Edits to a minibinder against an Mth938-like domain-containing protein

The target was an Mth938-like domain-containing protein from Alphaproteobacteria.

Target sequence: MSDDQLHLPGQYAIDSYGNGGFRFADMSHKGSLLILPAAMSNWPVKDGDELIETQFTKIIEQADSIDILVLGMGDKMYIPPKPIRQMCKQAGIVIEFMSTSNAVRTYNVLLDEQRRIAAALIAIE

Starting binder sequence: IFLQLNREAIAYLERLAARGHLTPEEFRELVADQYRMKEIYQLVILTGDDDPALIAEFNRKGAKFGRLVKKHSQ

All structures and effects on binding described here are computed estimates, and none was measured.

Trial 1. Here the binder edit A63→V lowered predicted binding. A63, in the binder's third helix, had rested against target Y78. Valine kept that contact and also reached target K76, but binder F58 lost touch with Y78. The branched side chain may have crowded the target loop carrying these residues. The starting design remained the running best.

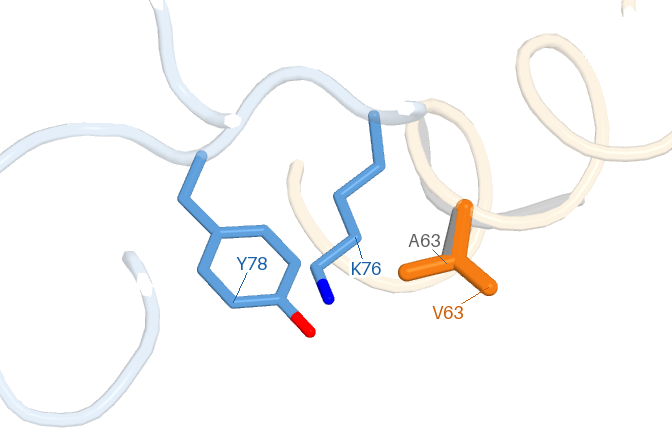
A63→V beside target K76 and Y78, with the old side chain in gray, the new one in orange and target residues in blue. Only one of the repeated predictions is pictured each time, with dashes for its possible hydrogen bonds; the text goes by what most predictions agree on, which may be fewer bonds.

Trial 2. Predicted binding for the F58→N variant was far weaker than for the running best. F58, in the third helix, had lain against target M77, Y78, I79 and F97, a largely hydrophobic patch. With asparagine, the binder could not be placed reliably on the target. A small polar amide was probably a poor substitute for a ring covering so much nonpolar surface, and the edit was dropped.

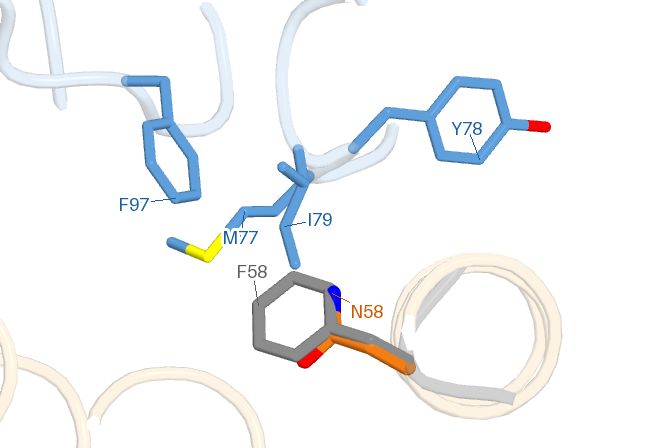
F58→N laid onto the earlier design's pose, with target M77, Y78, I79 and F97.

Trial 3. F58→L was predicted to be strongly unfavorable for binding the target. Leucine preserved the nonpolar character of the position, yet it too gave no dependable model of the complex. Taken with trial 2, this suggested that hydrophobicity alone was insufficient, and that the size and flat shape of phenylalanine suited the patch between target M77 and F97. F58 was retained.

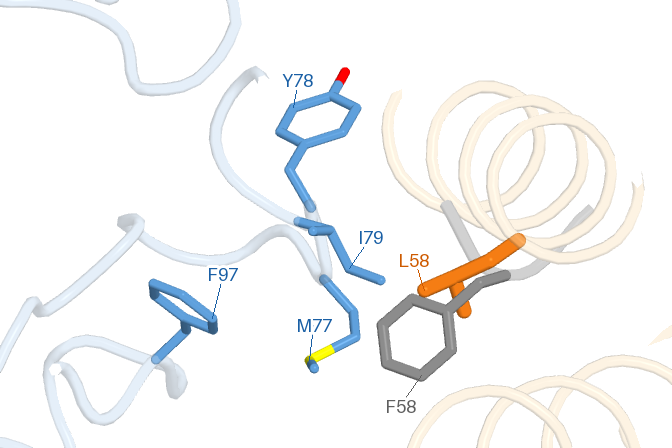
F58→L with target M77, Y78, I79 and F97.

Trial 4. Here F27→H left predicted binding about steady. Position 27, in the binder's second helix, made no lasting contact with the target as either residue, which was consistent with a more polar ring making little difference. The running best was unchanged.

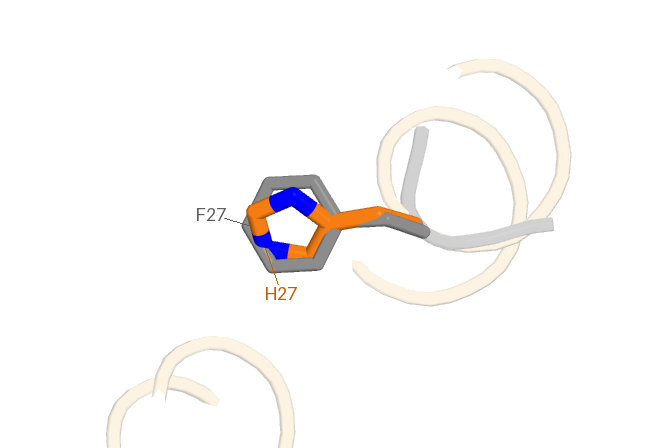
F27→H, with no target residue near enough to be drawn.

Trial 5. Binding of the V44→W variant was modelled as far weaker than that of the running best. V44, in the second helix, had met target I79 in a compact aliphatic contact. The tryptophan variant had no trustworthy binding arrangement, perhaps because the bulky indole did not fit the space that valine filled. V44 was kept.

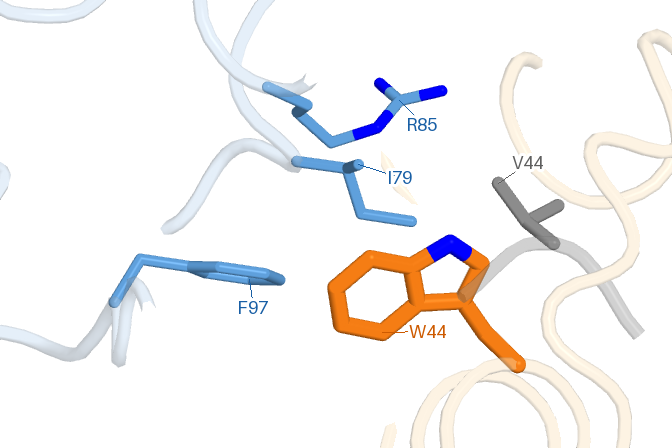
V44→W with target I79, R85 and F97.

Trial 6. A63→M was computed to be unfavorable. Methionine touched target Y78, as alanine had, and binder I1 gained a contact with target T106, but F58 again parted from Y78. Both a branched and a flexible replacement had now fared worse than alanine, suggesting that room beside Y78 was limited. The edit was not carried forward.

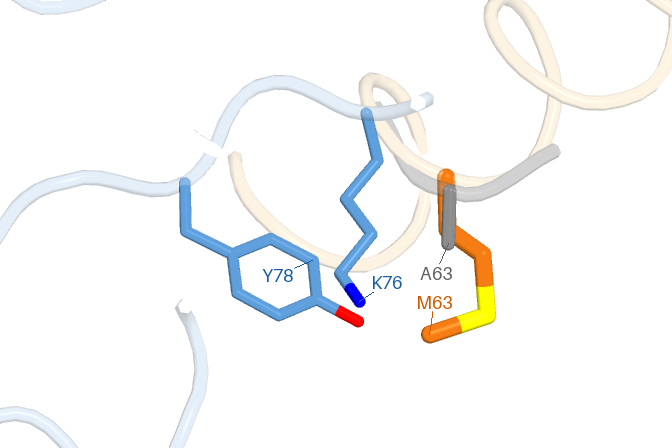
A63→M with target K76 and Y78.

Trial 7. Here I1→N + N59→F + G66→H sharply lowered predicted binding. I1, at the binder's N terminus, had touched target E96. In the third helix, N59 had leaned on target Y78 and hydrogen-bonded to the backbone of target I79, while G66 had only grazed target D75. The variant could not be positioned with confidence. Phenylalanine cannot replace an amide's hydrogen bond, and histidine added bulk close to the target, but the individual effects were not separable. All three edits were discarded.

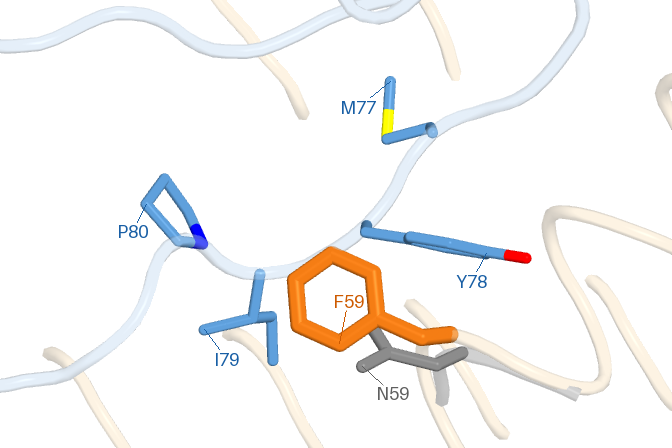
N59→F laid onto the earlier design's pose, with target M77, Y78, I79 and P80.

Trial 8. Predicted binding for the L3→F variant was stronger than for the running best. Neither residue at this position in the first helix made sustained contact with the target, so the contacts did not explain the gain. The ring may have steadied the segment carrying binder F2 and L5, which did touch the target. This variant became the running best.

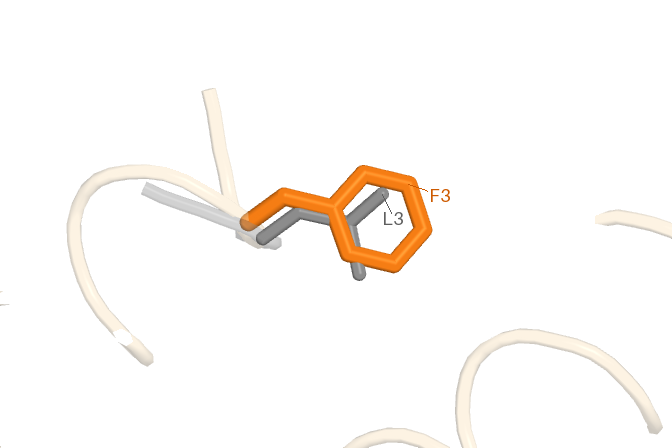
L3→F, with no target residue within drawing range.

Trial 9. F2→Y + L5→E + E8→D + V44→A was predicted to be strongly unfavorable. In the first helix, Y2 preserved the contact with target M77, and D8 the salt bridge with target R105. L5 had lain against target M98 and N102, whereas E5 left M98, touched target S99, and hydrogen-bonded to N102 and to S99, including its backbone. A44 no longer reached target I79. Elsewhere, binder I1 gained target M98 and binder I45 gained I79, but binder D50 lost its contact and salt bridge with target K82, and F58 lost target F97. The new hydrogen bonds apparently did not offset the lost packing and charge pairing, although no single edit could be blamed. The set was dropped.

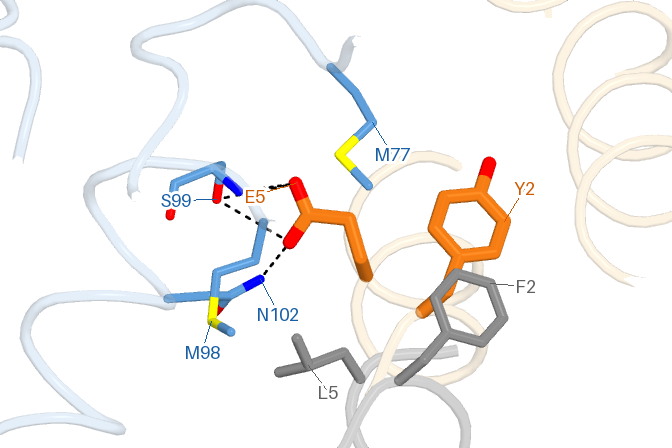
L5→E and F2→Y with target M77, M98, S99 and N102.

Trial 10. Here K64→A kept predicted binding roughly level. This third-helix position had no persistent target contact before or after the edit, so removing its positive charge cost no direct interaction. The L3→F design remained the running best.

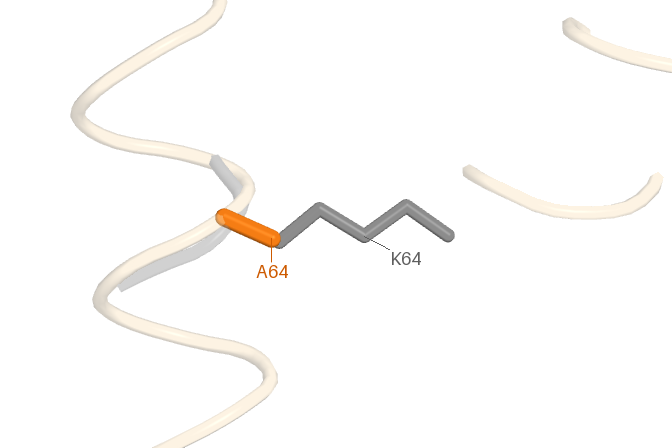
K64→A, with no target residue close enough to show.

Trial 11. Binding of the I1→V + F27→H + L43→I variant was computed to be stronger than that of the running best. V1 touched target E96, just as isoleucine had, and positions 27 and 43 in the second helix stayed clear of the target. F27→H had been about neutral alone on the starting design, but neither other edit was tested singly, and the contacts offered no explanation. All three were carried into the new running best.

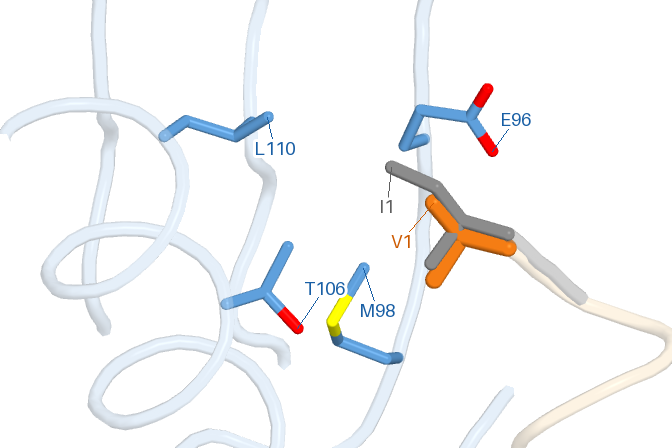
I1→V with target E96, M98, T106 and L110.

Trial 12. V1→E + I45→V + N59→H + A63→V was modelled as highly unfavorable. No reliable complex emerged. The edits put a negative charge near target E96, shortened the second-helix side chain that had met target R85 and F97, replaced the amide bonded to the backbone of target I79, and repeated the enlargement beside target Y78 from trial 1. Any of these could have contributed, and none was kept.

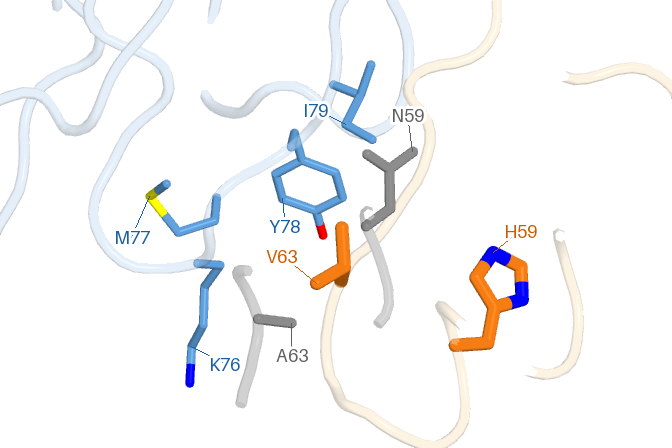
A63→V and N59→H with target K76, M77, Y78 and I79.

Trial 13. Here V1→I + F3→A + I43→K + G62→A greatly lowered predicted binding. I1 added target T106 to the contact with E96, and positions 3 and 43 still made no regular target contact. G62, in the third helix, had only brushed target K76 and M77, whereas alanine settled against M77. Binder F58 lost target Y78. Removing the ring that had helped in trial 8, adding a charge at position 43 or crowding M77 were all possible causes. The running best stood.

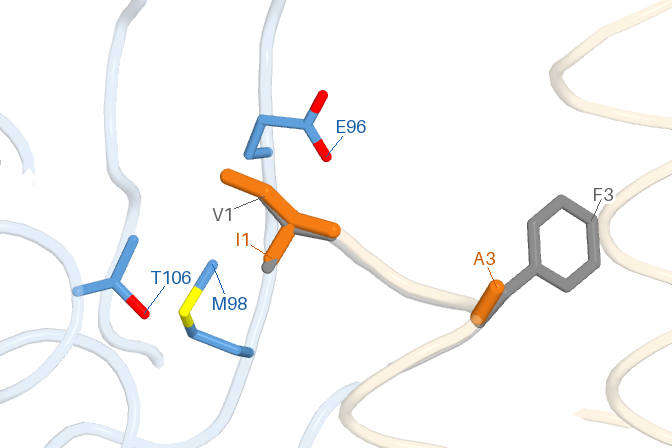
V1→I and F3→A with target E96, M98 and T106.

Trial 14. Predicted binding for the V1→I + D49→N + R67→D variant was far weaker than for the running best. V1 had touched target E96, but neither D49, in the loop after the second helix, nor R67, in the third helix, had engaged the target consistently. The variant's placement was too uncertain to assign contacts, and the old contacts did not account for so large a decline. It was not adopted.

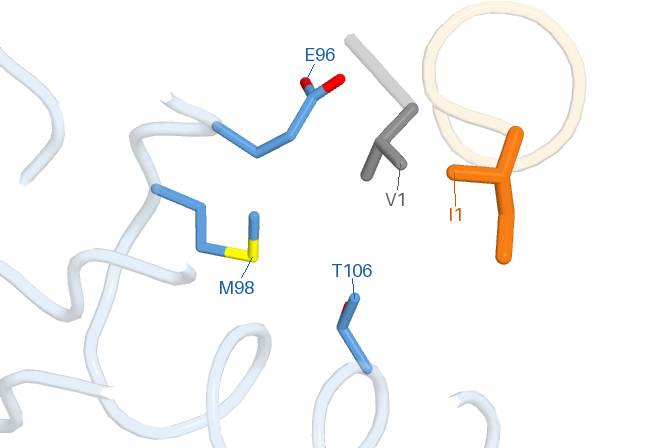
V1→I laid onto the earlier design's pose, with target E96, M98 and T106.

Trial 15. F58→Y + N59→F + G66→M was predicted to be very unfavorable. Again no dependable binding arrangement was found. Tyrosine brought a hydroxyl to the position facing the target's hydrophobic patch, F59 could not make a side-chain hydrogen bond to the backbone of target I79, and methionine added bulk where glycine had skimmed target D75 and K76. The decline could not be pinned on tyrosine, since N59→F and an enlargement at position 66 had also featured in trial 7. The edits were discarded.

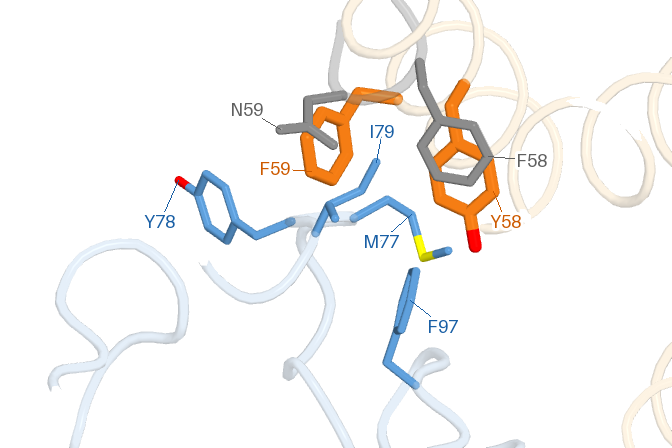
F58→Y and N59→F with target M77, Y78, I79 and F97.

Trial 16. Here L5→S + D50→Q + N59→S lowered predicted binding steeply. The variant could not be located reliably on the target. Serine offered less surface than L5 had presented to target M98 and N102, and less reach than N59 had toward target Y78 and I79. Glutamine lacked the charge with which loop residue D50 had formed salt bridges to target K82 and R85. Several parts of the interface were probably weakened together, and the running best was retained.

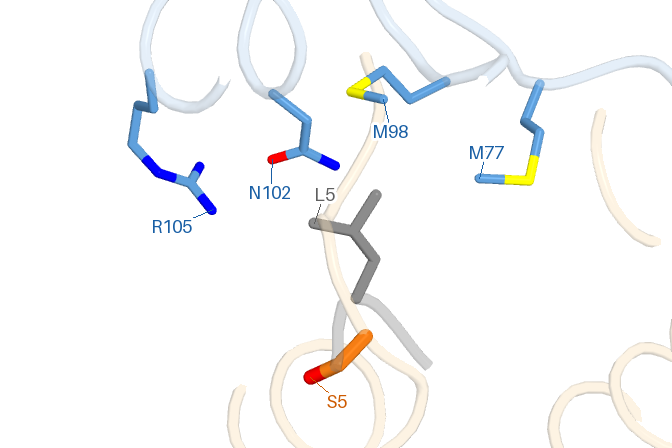
L5→S laid onto the earlier design's pose, with target M77, M98, N102 and R105.

Trial 17. Binding of the V1→I + D49→N + K64→A + R67→D variant was predicted to be stronger than that of the running best. I1 touched target T106 as well as E96, and D67 formed a salt bridge with target K76, a lysine that the former arginine could not complement in charge. N49 and A64 stayed off the target. Binder A63 shifted from target Y78 to K76, and F58 also lost Y78, so that loss was not always accompanied by a worse outcome. The variant differed from that of trial 14 only by K64→A, which had been about neutral alone in trial 10. The effect of that edit thus appeared to depend on the surrounding sequence, in a way the contacts did not explain. All four edits were kept.

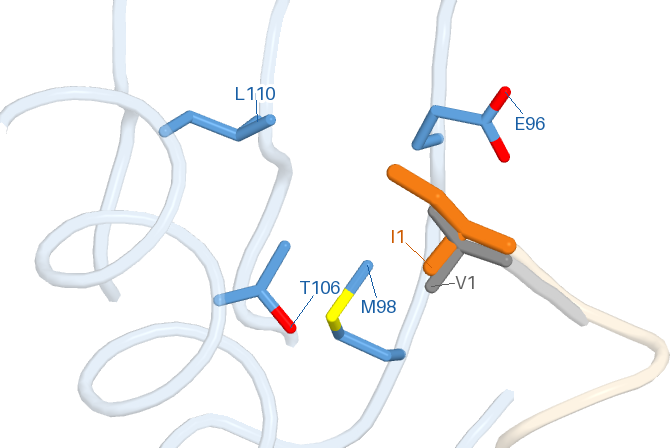
V1→I with target E96, M98, T106 and L110.

The design from trial 17 was the best overall and was predicted to bind far better than the starting design, with a confidently modelled interface. It carried L3→F + F27→H + L43→I + D49→N + K64→A + R67→D, position 1 having returned to isoleucine.

Final binder sequence: IFFQLNREAIAYLERLAARGHLTPEEHRELVADQYRMKEIYQIVILTGNDDPALIAEFNRKGAAFGDLVKKHSQ

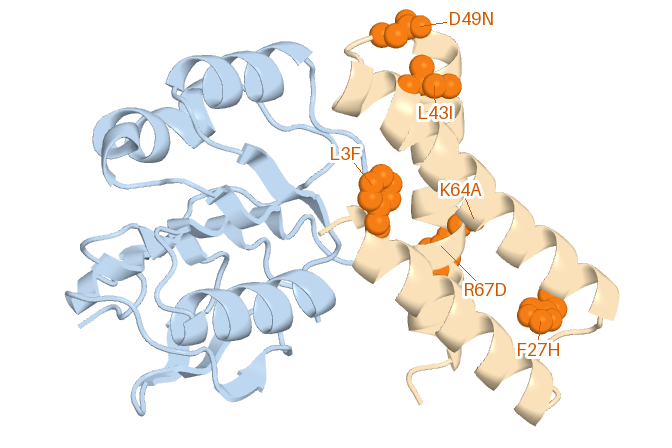
The whole final complex, with the target in pale blue, the binder in pale orange and side chains that differ from the start as orange spheres.

The predictions favored a closely fitted nonpolar center covering target M77, I79 and F97. The clearest preferences were for phenylalanine at binder position 58, valine over tryptophan at 44, and alanine over larger residues at 63. Binder F2 against M77, I55 against I79, and Y41 and I45 against F97 completed this surface, while I1 met target E96 and T106, and L5 met target M98 and N102. Around the center, the favored design paired opposite charges: binder E8 with target R105, D50 with K82 and R85, D67 with K76, and K70 with D75. It also kept the amide of binder N59 for the hydrogen bond to the backbone of target I79. These supporting positions were either left unedited or changed only in combination, so their individual importance was less certain. Away from the interface, phenylalanine was favored over leucine at binder position 3.

The predictions argued against shrinking binder F58 or adding bulk at positions 44 and 63. More tentatively, they disfavored polar residues at position 5, removing the charge at 50, replacing N59, and enlarging the glycines at 62 and 66 that faced the target's D75–I79 loop.